# An antibody interface with a phage DUF5675 protein

The target is a DUF5675 domain-containing protein from an uncultured Caudovirales phage.

Target sequence: MMIEMIRDMSLSYCTLGRIIINGKTFFTIERPWIPDAQAIGGRKGVSCIPLGEYRLDRHNGEAFQKVWALVNPSLGVYHLPQDVPTLQKPFARTACLIHPANFAHELRGCIAPGKNRAQDGAKQWMVSRSRDAVNEIRTLIGSALDVRITITDFQQRKTNELRIP

Starting antibody Fv, numbered sequentially along each chain: VH: EVQLVESGGGLVQPGGSLRLSCAASEFTFDDYDFSWVRQAPGKGLEWVSVIYVGDVTYYADSVKGRFTISRDNSKNTLYLQMNSLRAEDTGVYYCARAYVSIFFYWGQGTLVTVSS VL: DIQMTQSPSSLSASVGDRVTITCQASQDIVENLNWYQQKPGKAPKLLIFDIDTLRTGVPSRFSASGSGTDFTFTISSLQPEDIATYYCHQSYKGLHTFGQGTRLEIK

The two are predicted to dock like this:
């Protein structure tokens, strides 16, 4: 199963996008992209994860059960801290999940899907009905094995479309 | 195990200032969000302020402009600077470690009394 | 601001009773509701988060449900150690509000 995620707006404090699964669309919010010369996966704790293709591993933790971690070691993104090679530990991203949340500042590299995209009273972008979105994503993924997600932006999407003669 | 210990409470006159501290141990301080929650004597819980990783902060309207939340990651310490204190600020102040705006761990509190 | 109204304000029940506490939001908060227990003289303790998810180590006699504006917390068989004040807590749109609390006593 291949899931498409498209980042459509980059702001100083967040990244807005959408996930598309079997023709259904969910809005997303993430941290902004903040590069780090020593970390291919972006600055730990404050950045979203890089554009690219990820494996989805099933995840159960203290705060979130039956969610997914995005994994691509070549992009510096691992499931659990114990999966990280010793020399990579200061720089690696771990437990970058798809899970419920509303604002980018609640995330540390995770992706929060929502049924709605909104602004708060200070005009800060957010997603809402995030729990509903995660529940629907669970139903759409079901028991599928070998699930992958591709994260692109509008610029990369345009390039891919023009590649087809 | 996670430990959060508040200090700096005491008696202060109206209009005065006080700085609360919350010392954290047994976890990587930098990786977490923190909140202050207060409780007036015999009353319920009232959220005061939150600081997220990356130092984004929010305040309850009742304290906005008077209180400042901050953190020093090198000292594993959360702070609440309280200025222009009022009698209604009297209460026990708890620090809490937060994740996705959920308060999983709490300190035992420090008492602030604002009285003439 | 979102206001959270708990009912009842206080409750007295016998060991073994089913206890129900409700919390009503002034507007739709959809999914951002948690429940805390505070025993006399102690700090609050998280019991249930994300509407109905039981924290690890919390006894199965505790449960919760709800959506939108109406939320319910239940103790299926009251135990003596459940004497406490219970609070709902919402965090929708970056604001945090507690209910006024429900004080639970044993007869």
């Amino acid at each position: 199963m291949m899931i498409e995620m498209i980042r459509d707006m980059s702001l100083s404090y967040c990244t807005l996008g959408r996930i598309i699964i079997n023709g259904k669309t969910f809005f997303t919010i993430e941290r902004p992209w903040i590069p780090d010369a020593q970390a291919i996966g972006g600055r730990k704790g404050v950045s979203c994860i890089p554009l690219g293709e990820y494996r989805l591993d099933r995840h159960n933790g203290e705060a979130f059960q039956k969610v997914w971690a995005l994994v691509n070691p070549s992009l510096g993104v691992y499931h659990l801290p114990q999966d990280v090679p010793t020399l990579q530990k200061p720089f690696a991203r771990t437990a970058c999940l798809i899970h419920p949340a509303n604002f980018a500042h609640e995330l540390r590299g995770c992706i929060a899907p929502g049924k709605n995209r909104a602004q708060d009273g200070a005009k800060q972008w957010m997603v809402s009905r995030s729990r509903d979105a995660v529940n629907e994503i669970r139903t759409l993924i079901g028991s599928a094995l070998d699930v992958r997600i591709t994260i692109t932006d509008f610029q990369q999407r345009k390039t891919n479309e023009l590649r087809i003669p | 195990e996670v430990q959060l210990v508040e200090s700096g409470g005491g008696l202060v006159q109206p209009g005065g200032s006080l700085r609360l501290s919350c010392a954290a141990s047994e976890f990587t301080f930098d990786d977490y969000d923190f909140s202050w929650v207060r409780q007036a004597p015999g009353k319920g819980l009232e959220w005061v302020s939150v600081i997220y990783v990356g130092d984004v902060t929010y305040y309850a309207d009742s304290v906005k402009g008077r209180f400042t939340i901050s953190r020093d990651n090198s000292k594993n310490t959360l702070y609440l600077q309280m200025n222009s204190l009022r009698a209604e600020d009297t209460g026990v102040y708890y620090c809490a470690r937060a994740y996705v705006s959920i308060f999983f761990y709490w300190g035992q509190g420090t008492l602030v009394t604002v009285s003439s | 601001d979102i206001q959270m109204t708990q009912s009842p304000s206080s409750l007295s029940a016998s060991v073994g009773d089913r206890v129900t506490i409700t919390c009503q939001a002034s507007q739709d908060i959809v999914e951002n509701l948690n429940w805390y227990q505070q025993k006399p003289g102690k700090a609050p303790k998280l019991l249930i988060f994300d509407i109905d998810t039981l924290r690890t180590g919390v006894p199965s006699r505790f449960s919760a449900s709800g959506s939108g504006t109406d939320f319910t917390f239940t103790i299926s068989s009251l135990q003596p150690e459940d004497i406490a004040t219970y609070y709902c807590h919402q965090s929708y749109k970056g604001l945090h509000t507690f209910g006024q609390g429900t004080r639970l006593e044993i007869k």

Every structure and binding outcome here is a computed prediction, with no affinity measurement behind it.

## The CDR1 loops and the contact at target E106

The first mutant is heavy-chain Y32->F / light-chain V30->F. In the baseline, which is the starting design, Y32 only grazes target R108, while V30 rests against target R129. Predicted binding is greatly reduced, and no reliable bound arrangement emerges. The lost hydroxyl or the added bulk could be responsible, and the pair cannot tell us which.

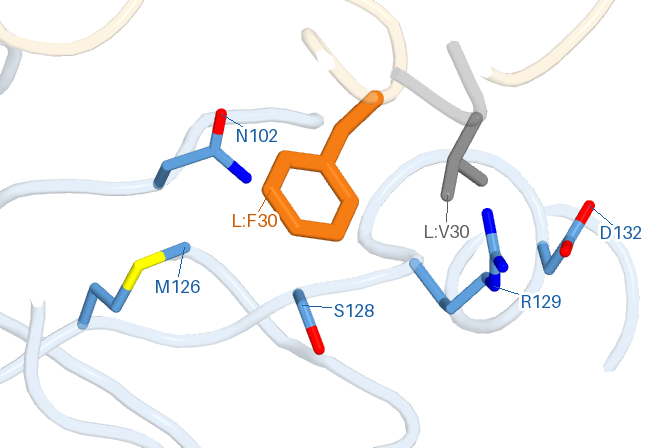
Light-chain V30->F near target S128 and R129, with the old side chain gray, the new one orange and target residues blue. Each close-up shows one of several predicted models, with close polar atoms joined by dashes; some don't hold up in repeat predictions, and the text doesn't count them.

Next comes heavy-chain S101->R / light-chain K93->N. S101 hydrogen-bonds to target E106, and K93 lies at the fringe of target F103, D120 and M126. Predicted affinity falls sharply, leaving the antibody without a dependable placement. Arginine complements glutamate in charge, but it may be too long for a site that serine already reaches.

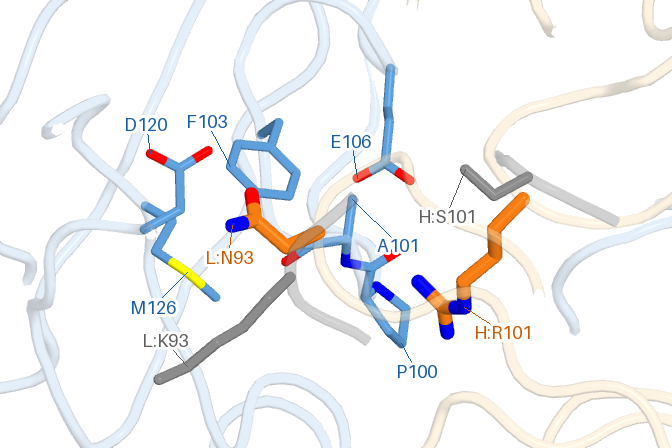
Heavy-chain S101->R and light-chain K93->N, overlaid on the baseline pose, with target F103, E106, D120 and M126.

## The light chain along target M126 to R131

In light-chain D52->F / Y92->F, the original aspartate forms a salt bridge with target R131 and the tyrosine lies against target M126. The modelled interface deteriorates badly, and its geometry becomes uncertain. Phenylalanine cannot replace the charge pairing, so D52->F is the likelier cause.

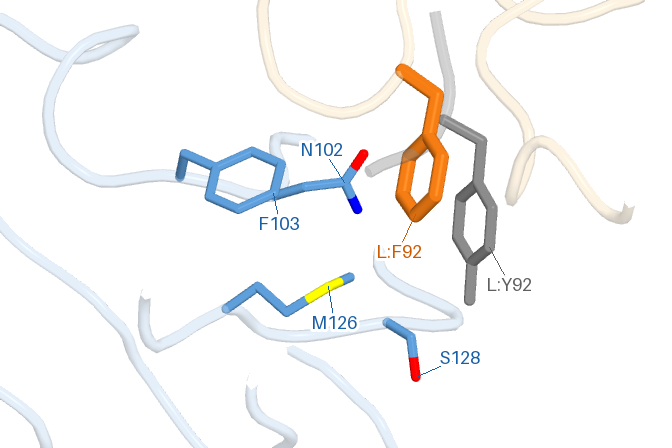
Light-chain Y92->F beside target N102, F103 and M126.

Heavy-chain G54->L / light-chain E31->D alters a glycine that skims target V46 and a glutamate that lies along target R129, S130 and R131, hydrogen-bonding to their backbone. Predicted binding is much reduced, with no trustworthy complex to inspect. Aspartate keeps the charge but may fall short of those backbone groups, and leucine may crowd the heavy-chain loop.

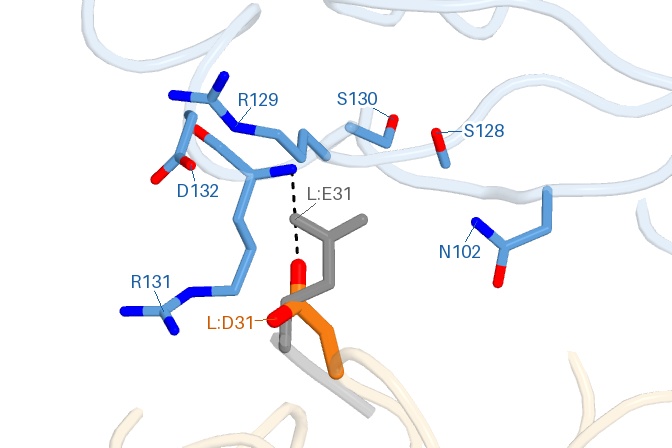
Light-chain E31->D beside target R129, S130 and R131.

Heavy-chain Y32->W / light-chain E31->D pairs the same shortening with a larger ring at the edge of target R108. Predicted affinity again falls steeply, and the model settles on no clear binding mode. The shared E31->D comes under suspicion, although both of its partner changes add bulk that could be harmful too.

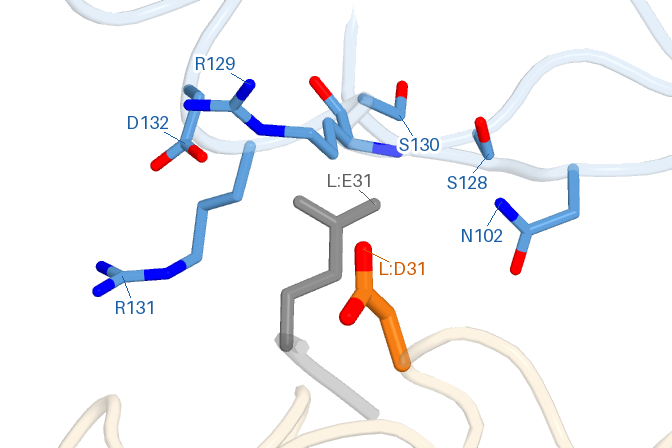
Light-chain E31->D with the target stretch from S128 to D132.

## Polar contacts across both chains

Heavy-chain S101->H / Y105->R replaces the CDR3 residues that hydrogen-bond to target E106 and E62, respectively. The result is a large drop in predicted affinity and an unresolved placement. Both new side chains can donate hydrogen bonds to a carboxylate, which suggests that size and direction matter here as well as chemistry.

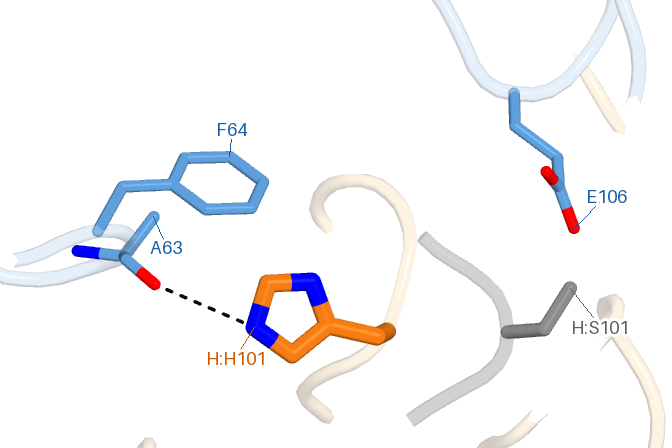
Heavy-chain S101->H near target A63, F64 and E106.

Light-chain D52->W / R55->K changes the salt-bridge partner of target R131 and an arginine marginally in contact with target E62. Predicted binding is severely reduced, and the docking is unreliable. Since lysine preserves the charge at position 55, losing the aspartate is again the simpler explanation.

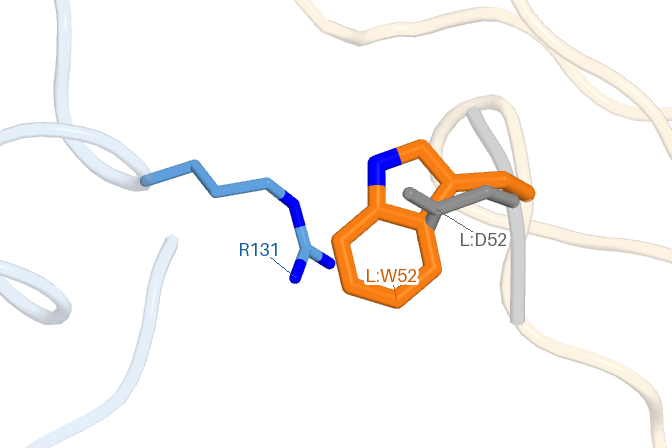
Light-chain D52->W next to target R131.

Consider heavy-chain V53->L / light-chain N32->H. V53 sits against target G45 and R108 and makes a backbone hydrogen bond with target R31, while N32 hydrogen-bonds to target N102. The modelled interface deteriorates markedly, with no convincing bound structure. Both replacements are larger and may disturb a close fit. The starting design is still the baseline.

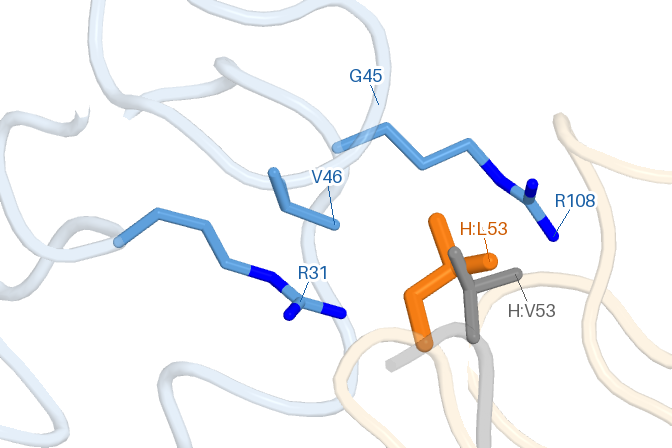
Heavy-chain V53->L among target R31, G45, V46 and R108.

## Light-chain CDR1 and CDR3

Light-chain V30->E / E31->S changes the valine against target R129 together with the glutamate that bonds to the backbone of target R129 to R131. Predicted binding is greatly improved, and this mutant becomes the baseline. E30 now contacts target N102 and S128 and hydrogen-bonds to the R129 backbone, while S31 touches only R131. Elsewhere, heavy-chain V100 loses contact with target A101.

In effect, the glutamate moves one position along the loop. Its carboxylate may meet the backbone more comfortably from there, while keeping negative charge near the target's arginines. A long side chain at position 31 is therefore dispensable in this setting, though neither change can be credited alone.

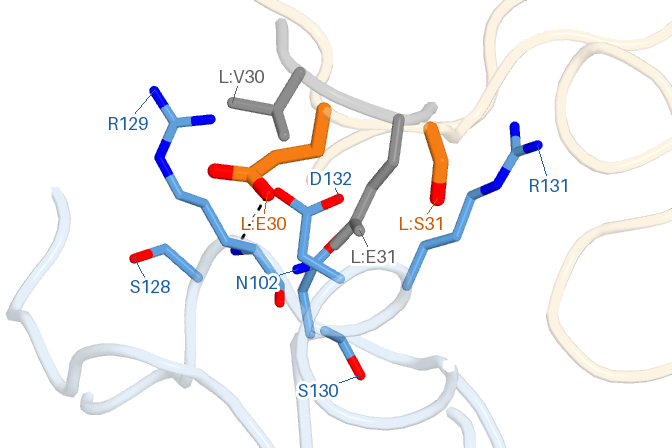
Light-chain V30->E / E31->S beside target N102 and S128 to R131.

The next mutant is heavy-chain Y105->Q / light-chain Y92->N. Y105 both contacts and hydrogen-bonds to target E62, and Y92 now lies against target F103 and M126. Predicted affinity falls a long way, and the complex is no longer modelled with confidence. The amides remain polar but probably cannot supply the broad packing surface of a ring.

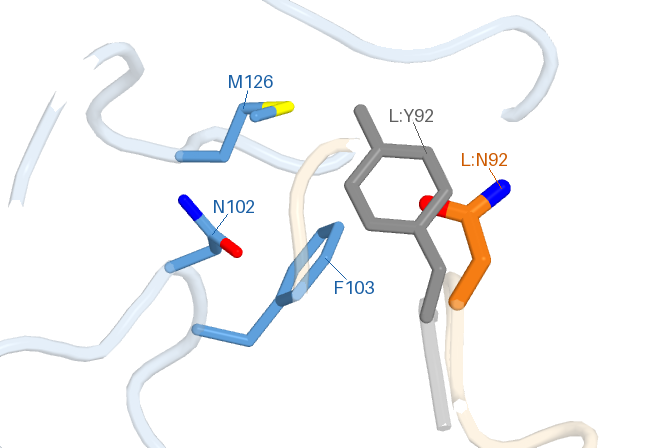
Light-chain Y92->N, superimposed on the baseline pose, with target N102, F103 and M126.

Heavy-chain G54->A / light-chain Y92->F adds a methyl group at the margin of target V46 and removes the hydroxyl from the ring against target F103 and M126. The modelled interface improves, so both changes join the baseline. F92 keeps those neighbours and adds target N102, while A54 only brushes target R31 and V46.

The heavy-chain contacts also shift. D30 and Y32 gain backbone hydrogen bonds with target R108, which Y99 stops touching. V53 trades its hydrogen bond with target R31 for packing against it and leaves target G45. Phenylalanine plausibly suits the greasy patch, and alanine may steady its loop, but their contributions are not separable. This result also supports D52->F as the problem in the earlier mutant carrying Y92->F, although the background differs.

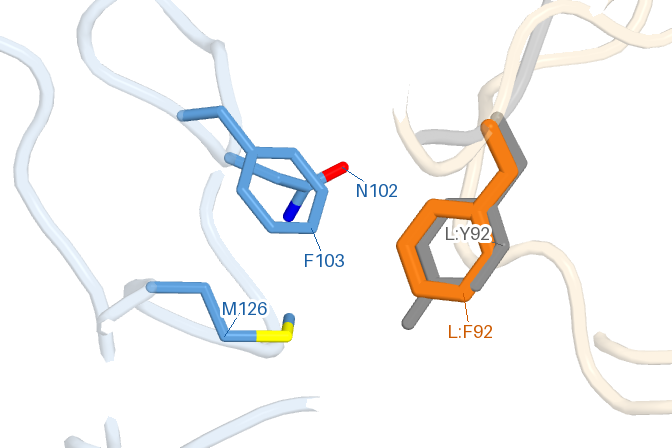
Light-chain Y92->F against target N102, F103 and M126.

## Heavy-chain CDR2 and CDR3

Heavy-chain V53->Q / S101->D replaces a valine now nestled among target R31, V46, H105 and R108, along with the serine bonded to target E106. Predicted binding is strongly reduced. Q53 makes only glancing contacts, and D101 puts a negative charge next to E106. Heavy-chain D30 and Y32 lose their bonds to target R108. Heavy-chain Y99 regains contact with that arginine and heavy-chain R71 no longer sits close to its like charge, but poorer packing and the new repulsion probably outweigh this.

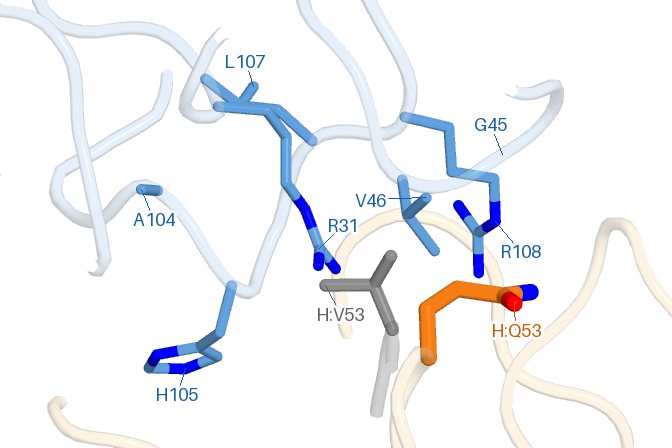
Heavy-chain V53->Q among target R31, V46, H105 and R108.

In heavy-chain Y99->E / V100->T, the original tyrosine covers target A63 and F64, and the valine fits against target F64, H99 and E106. Predicted affinity falls. E99 retains A63 but approaches the like charge of target E62, and T100 retains only F64. Heavy-chain D30 loses its bond to target R108, and heavy-chain V53 loses target R31 and H105. Both changes put polar groups on a largely nonpolar patch, which probably explains the decline.

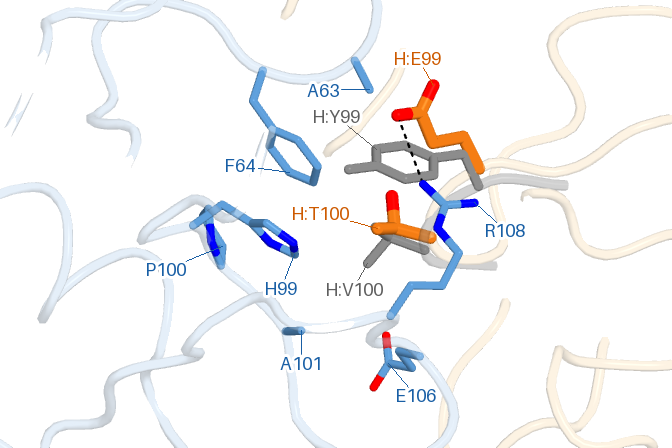
Heavy-chain Y99->E / V100->T near target A63, F64, H99 and E106.

Heavy-chain V100->T / F103->I combines the same valine change with one at a position that has no consistent target contact. The modelled interface deteriorates. T100 again touches only target F64, and I103 makes no steady contact either. Heavy-chain S101 loses its bond to target E106, and heavy-chain V53 loses target R31. Threonine is close to valine in shape, so the repeated loss of packing suggests a need for nonpolar surface, though I103 could also affect the loop indirectly.

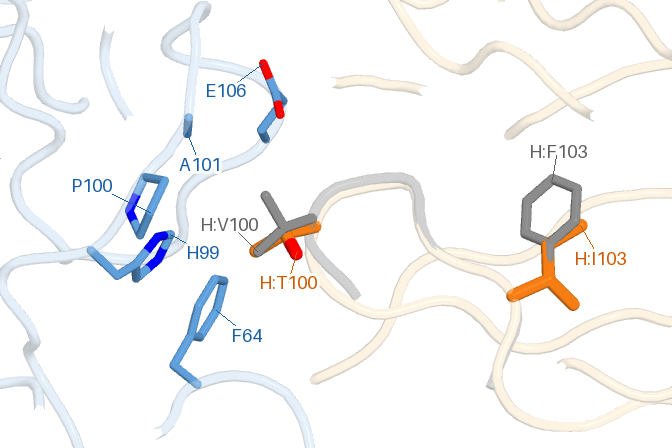
Heavy-chain V100->T / F103->I with target F64, H99 and E106.

Heavy-chain Y99->E / light-chain I51->A changes the tyrosine over target A63 and F64 and an isoleucine that just reaches target R131. Predicted binding is greatly reduced. E99 again loses F64 and sits near target E62, while A51 remains marginal. Heavy-chain Y58 gains contact with target H105, but heavy-chain D30 and Y32 lose their bonds to target R108 and heavy-chain V53 loses target R31. Repulsion and lost aromatic packing are likely contributors, although the contacts do not clearly explain why this drop exceeds the one with Y99->E / V100->T.

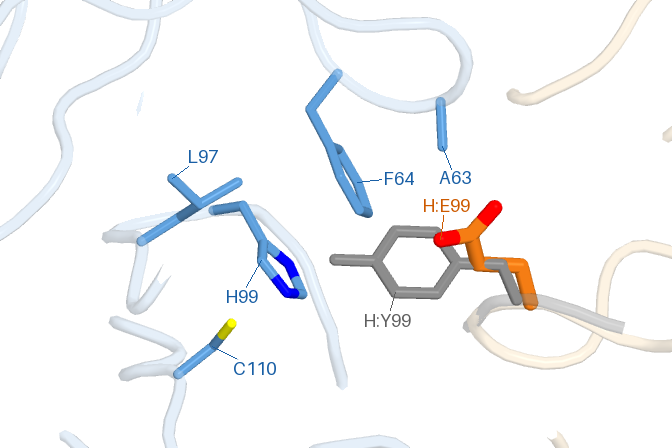
Heavy-chain Y99->E near target A63, F64 and H99.

## The whole interface

The best design carries heavy-chain G54->A and light-chain V30->E / E31->S / Y92->F. Its interface is modelled with confidence, and its predicted binding is greatly improved over the start.

Its sequence is: VH: EVQLVESGGGLVQPGGSLRLSCAASEFTFDDYDFSWVRQAPGKGLEWVSVIYVADVTYYADSVKGRFTISRDNSKNTLYLQMNSLRAEDTGVYYCARAYVSIFFYWGQGTLVTVSS VL: DIQMTQSPSSLSASVGDRVTITCQASQDIESNLNWYQQKPGKAPKLLIFDIDTLRTGVPSRFSASGSGTDFTFTISSLQPEDIATYYCHQSFKGLHTFGQGTRLEIK

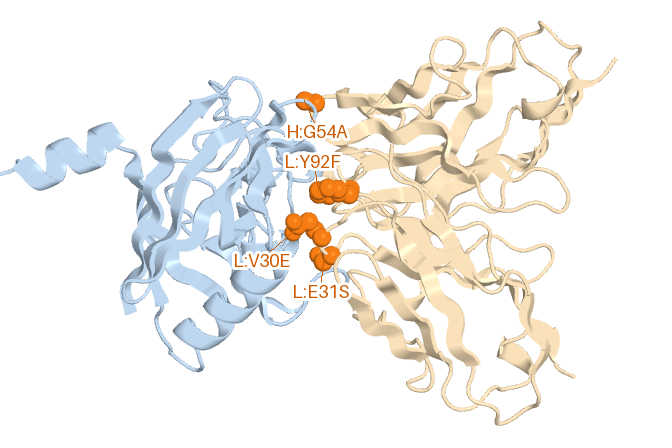
The final complex, with the target pale blue, the antibody pale orange and side chains that differ from the start as orange spheres.

The predictions favor acidic partners for the target's arginines. Heavy-chain D33, which is never varied, pairs with target R108, supported by backbone hydrogen bonds involving heavy-chain residues 30 to 32. Light-chain D52 pairs with target R131, and light-chain E30, with a small serine beside it, reaches the target R129 backbone.

They favor aromatic or compact nonpolar side chains at the packing sites: heavy-chain Y99 and V100 around target F64, heavy-chain V53 near target H105, and light-chain F92 against target F103 and M126. Target E106 appears best served by the small hydroxyl side chain of heavy-chain S101, and target N102 by the amide of light-chain N32. Target E62 takes a hydrogen bond from heavy-chain Y105 and salt bridges from heavy-chain R97 and light-chain R55.

The predictions disfavor acids near target E62 or E106, bulky replacements for heavy-chain S101, aromatics in place of light-chain D52, and polar substitutes at the packing sites. Because every mutant carries paired changes, these preferences remain inferences, firmest where the same pattern recurs with different partners.